# Fitting a minibinder to a glucose PTS IIA component

A histidine, with a second histidine beside it and hydrophobic side chains nearby, marked the binding site on the target, the glucose-subfamily IIA component of a Bacillota phosphotransferase system (PTS). No binder described here was made or assayed; structures and binding effects alike were computed.

Target sequence: MFGFGKKEKEIYAPVDGELIQINQVNDPVFSTKAMGEGFAIDPSNGKIFSPIKGTVTSIFPTKHAIGLVDKDGLEVLIHIGIDTVELAGEGFELLVAEGAKVKPSTPLVKVDLDYLAEKGKEATTMIVFPNLKEKKLSIHPGVVEAAATIGTLE

Starting binder, 89 residues: MSDRVAKAEATLTDEKTGETYDVTVVFTRKALIARVSRRGDRRPFIEAPASNISGAGDLLSVDPSKVPGRVLKVKDTSPDDERDYTIRF

Backbone model:
């Protein structure tokens, strides 16, 4: 039953790179889905865009993670890198403020990938949906470009 | 050897204001992330590395059956607003 009674939500790549399944992330907080269903991208550059149309609800003081919400109350957490909270904001340049309205073409943060590598940090970027409930995430692994459609929620 | 992860409901107290929040806490030996479940315009996530957490001895075992009754003291590293939180499981 296609499109009948329900609309799929489109999910967009937040960064250029290789999309992988969340269970392949080298961090059990994410790989066990303790933070919710999601996916990750191993980035090829450091410009992070919004994976959804929505509003910025939080920016972590260490700038490595950003919370979003869409018009329907779907929560999204973007967590940039593994153990990058330890960098205390170094290597991250915010491009938006809390309360900003965003769409897939909106850059959120610039990440200095060379700096992360210098500090021994993996730059794997996790996108998770903490309140997804019974909605199903359909995502396809592979090479992606920022702002491209990469999957749906239904 | 794999790292263990625990997930538990808790009460978070902002020690500056005395306000309390219901949170879901995900934690490992290295860090925690707390998601605030009932707070409109408040930051919905708090993440802290283990170096910012007092009472973290229990984090080394990461056993969900040992979480109830535990109390963690967490320092927020915000450059603009230094905050201490207490998390009670």

In the starting model, the binder's third and fourth strands supplied much of the interface. Each variant was built on the working design, the best one so far, and compared with it. All mutations refer to the binder.

## p.Glu9Asp + p.Ile33Phe + p.Asp76Glu

With these mutations, the complex was predicted to be more stable. On the binder's third strand, Ile33 had packed against target Met35, whereas Phe33 also reached target Val29 and Phe30. A broad aromatic ring plausibly covered this hydrophobic patch more fully. On the fifth strand, the longer Glu76 settled against target Pro61, which Asp76 had only grazed. Binder position 9 made no lasting contact in either form.

Elsewhere, binder Pro44 left target Ser58, and binder Phe45 left target Pro130. No single mutation could be credited, and all three entered the working design.

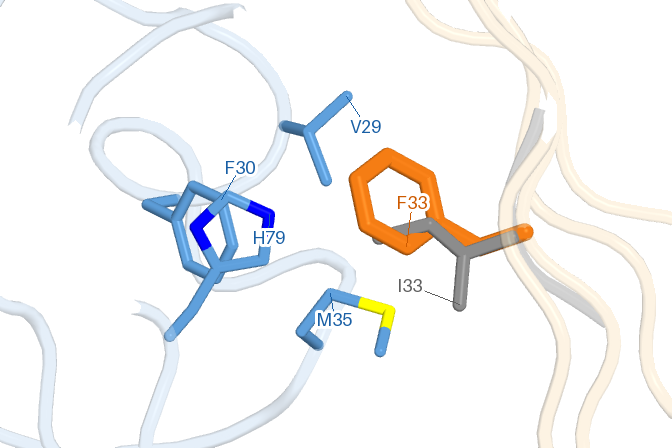
Binder p.Ile33Phe beside target Val29, Phe30, Met35 and His79, with the old side chain gray, the new one orange and target residues blue. Here and below, any dashes link polar atoms that lie close in one sampled model; the discussion ignores those that don't recur across predictions.

## p.Phe45Leu

Computationally, this variant bound comparably to the working design. Phe45, on the binder's fourth strand, had rested on target Phe60 and Leu77, while the smaller leucine found no stable contact. Binder Val26 also lost touch with target Ala34. These losses did not explain the unchanged outcome, which suggested that the ring was dispensable here. Phe45 was retained.

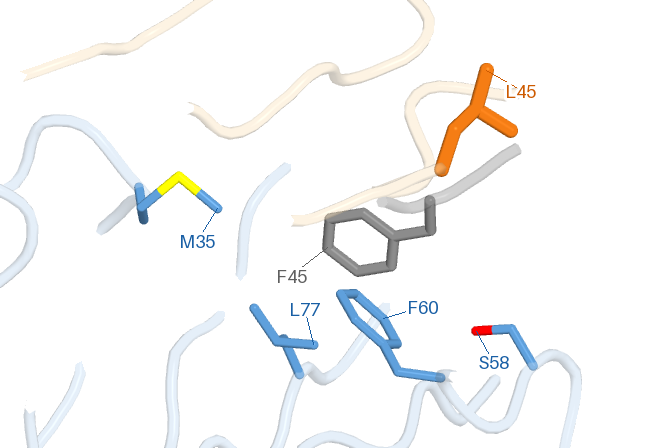
Binder p.Phe45Leu with target Met35, Ser58, Phe60 and Leu77.

## p.Val5Leu + p.Arg39Trp + p.Glu47Asp

The predicted effect of this combination on binding was unfavorable. Glu47, on the binder's fourth strand, had hydrogen-bonded to target His64 and His79 and packed against both, as well as Phe60 and Val85. Aspartate, one methylene shorter, kept the hydrogen bonds but no longer packed on His79.

In the binder's loops, Leu5 added target Val29 to the existing Pro28 contact, and Trp39 lay on target Val69, where arginine had skimmed Asp72 and Gly73. However, binder Lys7 lost its hydrogen bond to the target Ala34 backbone, and binder Val26 left target Met35. These losses may have outweighed the new packing, although the responsible mutation was unclear. None was kept.

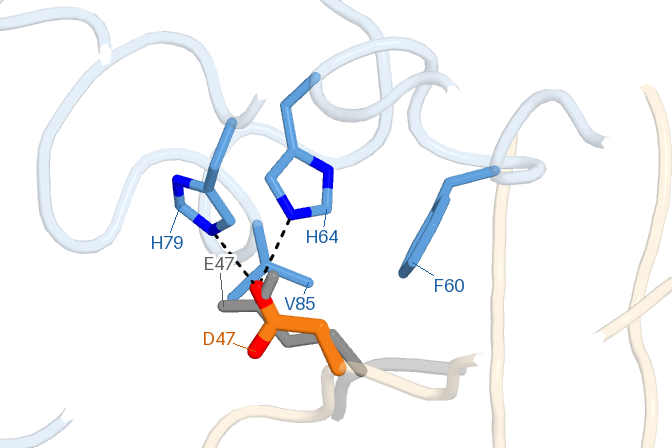
Binder p.Glu47Asp with target Phe60, His64, His79 and Val85.

## p.Pro49Phe

With phenylalanine at this fourth-strand position, the complex was expected to be less stable. Binder Pro49 had packed on target Val85 and Glu86. The aromatic ring kept those neighbors and added target Asp83, while binder Asp3 gained contact with target Pro28. Additional contact thus brought no benefit. Proline's compact shape or its restraint on the backbone may have mattered more, and it stayed.

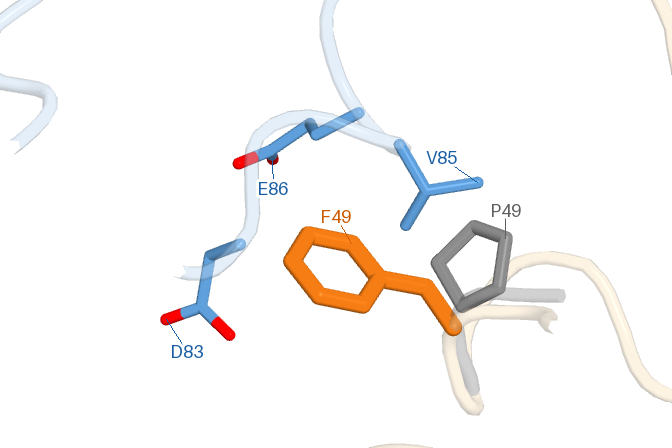
Binder p.Pro49Phe with target Asp83, Val85 and Glu86.

## p.Arg42Glu + p.Glu47Asn + p.Pro49Val

This variant was computed to bind far less favorably than the working design. It could not be placed reliably on the target, so its contacts were unknown. The mutations reversed the charge of a binder loop residue near target Thr57, put a shorter, neutral amide opposite the target histidines, and removed the proline beside target Val85. Disturbing binder positions 47 and 49 together was a plausible cause, though unproven. The variant was discarded.

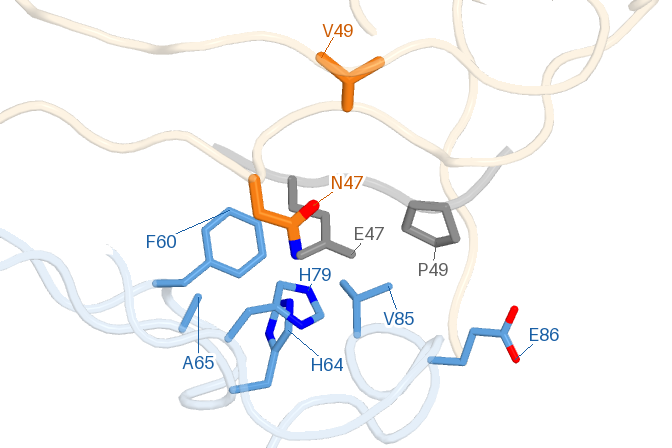
Binder p.Glu47Asn + p.Pro49Val with target Phe60, His64, Ala65, His79, Val85 and Glu86.

## p.Arg35Trp

The modelled effect on binding was about neutral. Arg35, on the binder's third strand, had formed a salt bridge with target Glu75 and packed on Pro130. Tryptophan gave up the charge pair, kept Pro130 and added target Met35. Hydrophobic packing apparently compensated for the lost salt bridge. The working design kept arginine.

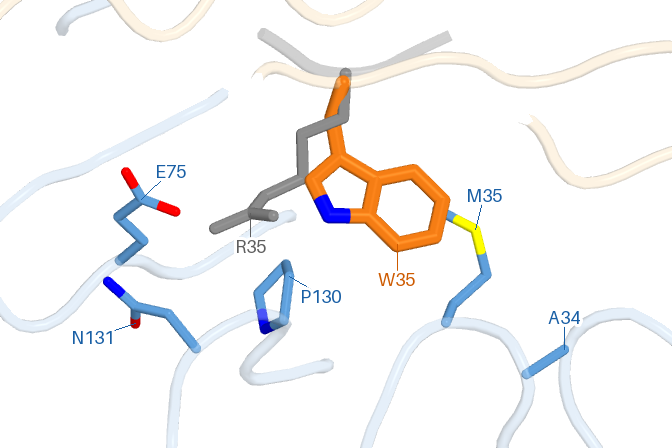
Binder p.Arg35Trp with target Ala34, Met35, Glu75, Pro130 and Asn131.

## p.Arg35Lys + p.Arg42Asn + p.Glu47Leu

Together, these mutations were predicted to make the complex much less stable. Binder Lys35 preserved arginine's interactions with target Glu75 and Pro130, and binder Asn42 moved into fuller contact with target Thr57. Binder Leu47 still packed on target Phe60, His64 and Val85, but it lost His79 and could hydrogen-bond to neither histidine.

Leaving those polar rings without their partner was the likeliest cost, although it was not examined alone. New packing of binder Asp3 on target Pro28 and binder Phe45 on target Pro130 did not rescue the variant, which was dropped.

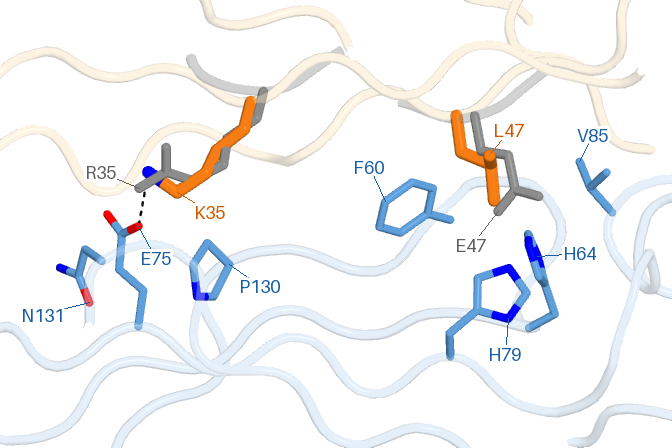
Binder p.Glu47Leu + p.Arg35Lys with target Phe60, His64, Glu75, His79, Val85, Pro130 and Asn131.

## p.Pro49Leu

Computationally, the leucine variant bound far less favorably than the working design. Like proline, Leu49 packed on target Val85 and Glu86. Binder Asp3, Phe45 and Ser78 even gained contacts, with target Pro28, Pro130 and Thr62 respectively. The contacts therefore offered no explanation. Because phenylalanine had also fared poorly, proline's restriction of the backbone seemed a reasonable one, and Pro49 remained.

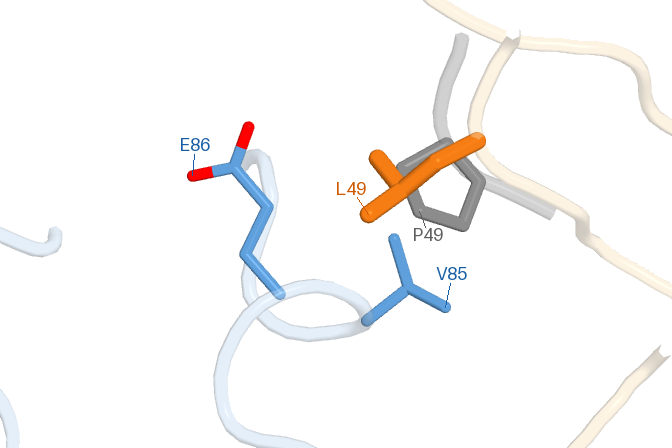
Binder p.Pro49Leu with target Val85 and Glu86.

## p.Arg35Lys + p.Arg42His + p.Arg83Phe

The predicted effect was strongly unfavorable for binding. No dependable arrangement of the complex emerged. Beforehand, binder Arg35 had paired with target Glu75, Arg42 had brushed target Thr57, and Arg83, on the sixth strand, had made no persistent contact. Lysine had maintained the salt bridge in an earlier variant, so the known contacts did not identify a cause. All three arginines were retained.

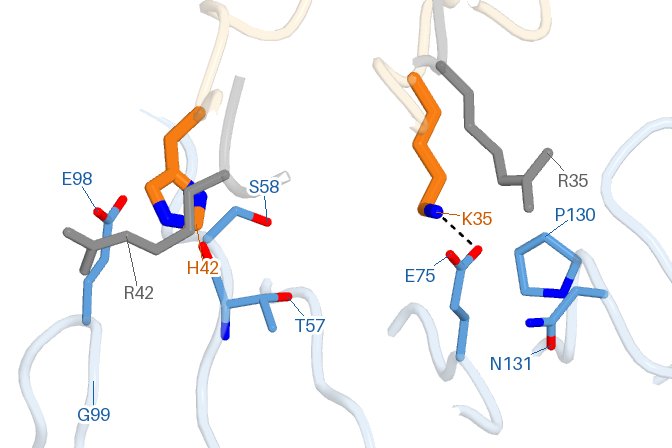
Binder p.Arg35Lys + p.Arg42His with target Thr57, Ser58, Glu75, Glu98, Gly99, Pro130 and Asn131.

## p.Pro44Leu + p.Thr77Lys + p.Pro79Leu

Once the binder acquired these mutations, the modelled complex was more stable. Pro79, in a binder loop, had scarcely reached target Ala88. Leu79 formed a backbone-to-backbone hydrogen bond with that alanine and packed on target Glu90. Replacing proline frees an amide NH and relaxes the backbone, either of which could have allowed this pairing.

Binder position 44 still lacked a firm contact, and Lys77, like threonine, only skimmed target Thr62 and Ala88. Binder Phe45 regained target Pro130, and binder Ser78 packed on target Thr62. Leu79 offered the clearest explanation but was never isolated. All three mutations were carried forward.

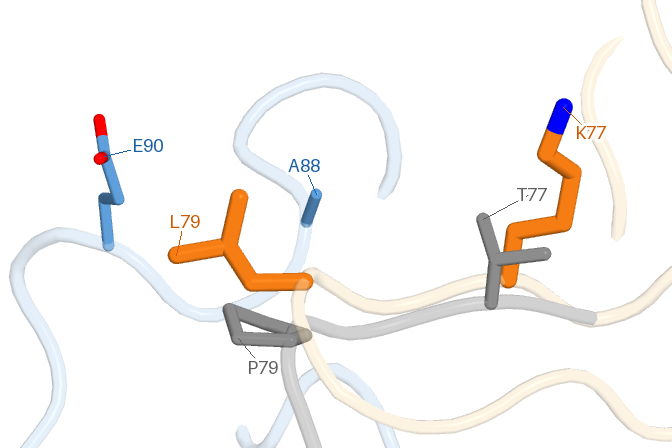
Binder p.Pro79Leu + p.Thr77Lys with target Ala88 and Glu90.

## p.Asp81Gly

This variant was computed to bind about as well as the working design. Asp81, on the binder's sixth strand, had only a slight contact with target Pro61, and glycine lost it. Binder Arg83, which by now packed on Pro61, also withdrew, while binder Pro49 picked up target Glu86 and binder Leu79 reached target Gly89. The aspartate evidently contributed little, but it was left in place.

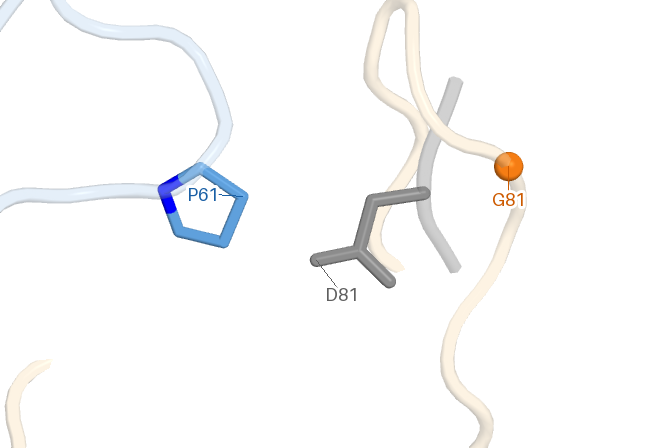
Binder p.Asp81Gly with target Pro61.

## p.Phe45Arg

The expected effect on binding was unfavorable. Binder Phe45 had packed on target Phe60, Leu77 and Pro130. Arginine kept only Phe60 of these, while gaining a hydrogen bond to target Ser58 and a salt bridge with Glu75. Binder Pro49 gained target Glu86, and binder Arg83 lost target Pro61.

Leucine had been tolerated here earlier despite losing contacts, so lost packing alone was an insufficient explanation. More probably, placing a charge against this hydrophobic surface cost more than the polar bonds returned. Phe45 stayed.

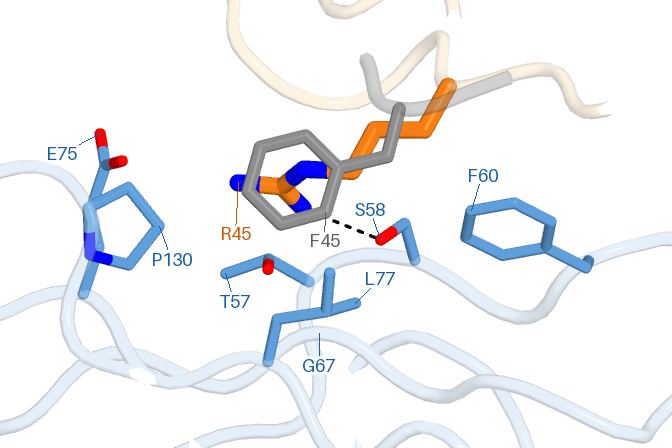
Binder p.Phe45Arg with target Thr57, Ser58, Phe60, Gly67, Glu75, Leu77 and Pro130.

## p.Ala31Thr

With threonine at this third-strand position, the complex was predicted to be more stable. Binder Ala31 had made no regular contact, and Thr31 only approached the edge of target Asp83. So slight a contact hardly accounted for the gain. Beta-branched residues favor strands, so threonine may have steadied the binder next to Lys30. The mutation joined the working design.

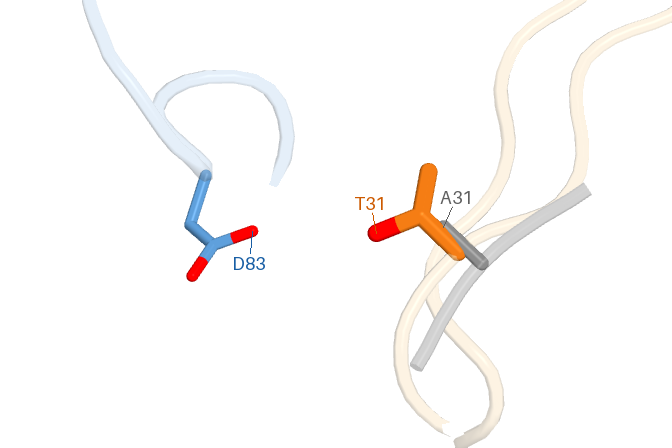
Binder p.Ala31Thr with target Asp83.

## p.Lys30Val

Computationally, this variant bound less favorably than the working design. Lys30, in a binder loop, had formed a salt bridge with target Asp83. Short, uncharged valine could only graze that carboxylate. With no accompanying mutation, the lost charge pair was the natural explanation, and lysine was kept.

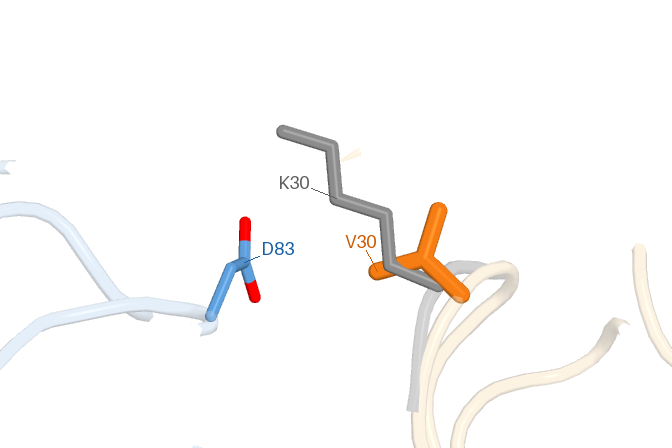
Binder p.Lys30Val with target Asp83.

## p.Asp41Asn + p.Arg43His + p.Glu47Asp

The predicted effect of this set was markedly unfavorable for binding. Binder Asp47 kept its hydrogen bond to target His64 and its packing on Phe60, His64 and Val85, but lost His79 entirely. In the preceding binder loop, Arg43 had formed a salt bridge with target Glu75. His43 replaced this with a hydrogen bond, still packing on Glu75 and adding target Thr57. Binder Asn41 lost aspartate's faint contact with Thr57.

Binder Ser78 gained a hydrogen bond to the target Pro61 backbone. The shortened reach at position 47 and the lost salt bridge could both have contributed to the decline, and the variant was not adopted.

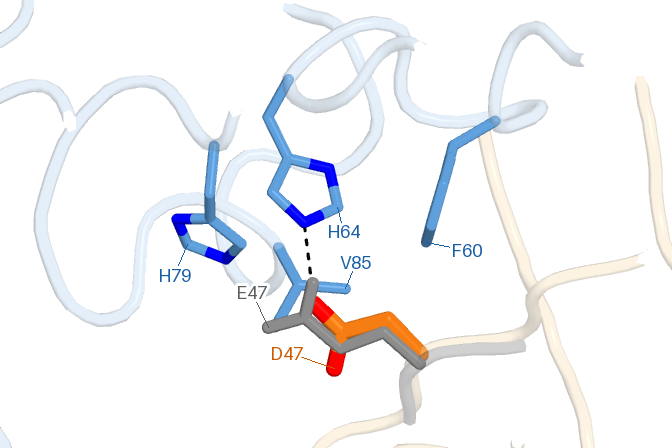
Binder p.Glu47Asp with target Phe60, His64, His79 and Val85.

## The final design

The best design overall carried p.Glu9Asp + p.Ala31Thr + p.Ile33Phe + p.Pro44Leu + p.Asp76Glu + p.Thr77Lys + p.Pro79Leu. It was predicted to bind far better than the starting binder, and its interface was modelled with confidence.

Final sequence: MSDRVAKADATLTDEKTGETYDVTVVFTRKTLFARVSRRGDRRLFIEAPASNISGAGDLLSVDPSKVPGRVLKVKEKSLDDERDYTIRF

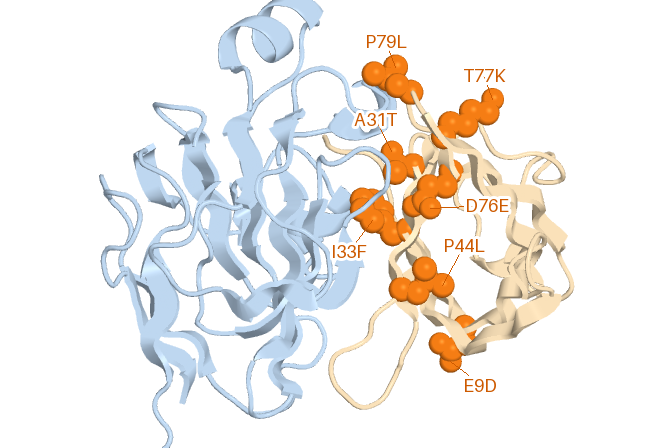
The whole final complex, with the target pale blue, the binder pale orange and side chains that differ from the start shown as orange spheres.

## What the predictions favored

At the center of the site, the predictions favored binder Glu47, long enough to hydrogen-bond to target His64 and His79 while packing against both. Every variant that replaced it fared worse, although each carried other mutations. Around it, they favored hydrophobic side chains: binder Val26 and Phe33 over target Val29 and Met35, and phenylalanine at binder position 45 against target Phe60 and Leu77, with leucine tolerated there.

Toward the rim, they favored a positive charge at binder position 30 for target Asp83, threonine at 31 and proline at 49. Binder Arg35 and Arg43 paired with target Glu75, although tryptophan served about as well at 35. Binder Glu76 against target Pro61 and Leu79 beside target Ala88 belonged, like Phe33, to successful combinations.

The changes to avoid, on these predictions, were shortening or neutralizing binder Glu47, replacing Pro49 with a bulky hydrophobic residue, putting arginine at position 45 and removing the charge of Lys30.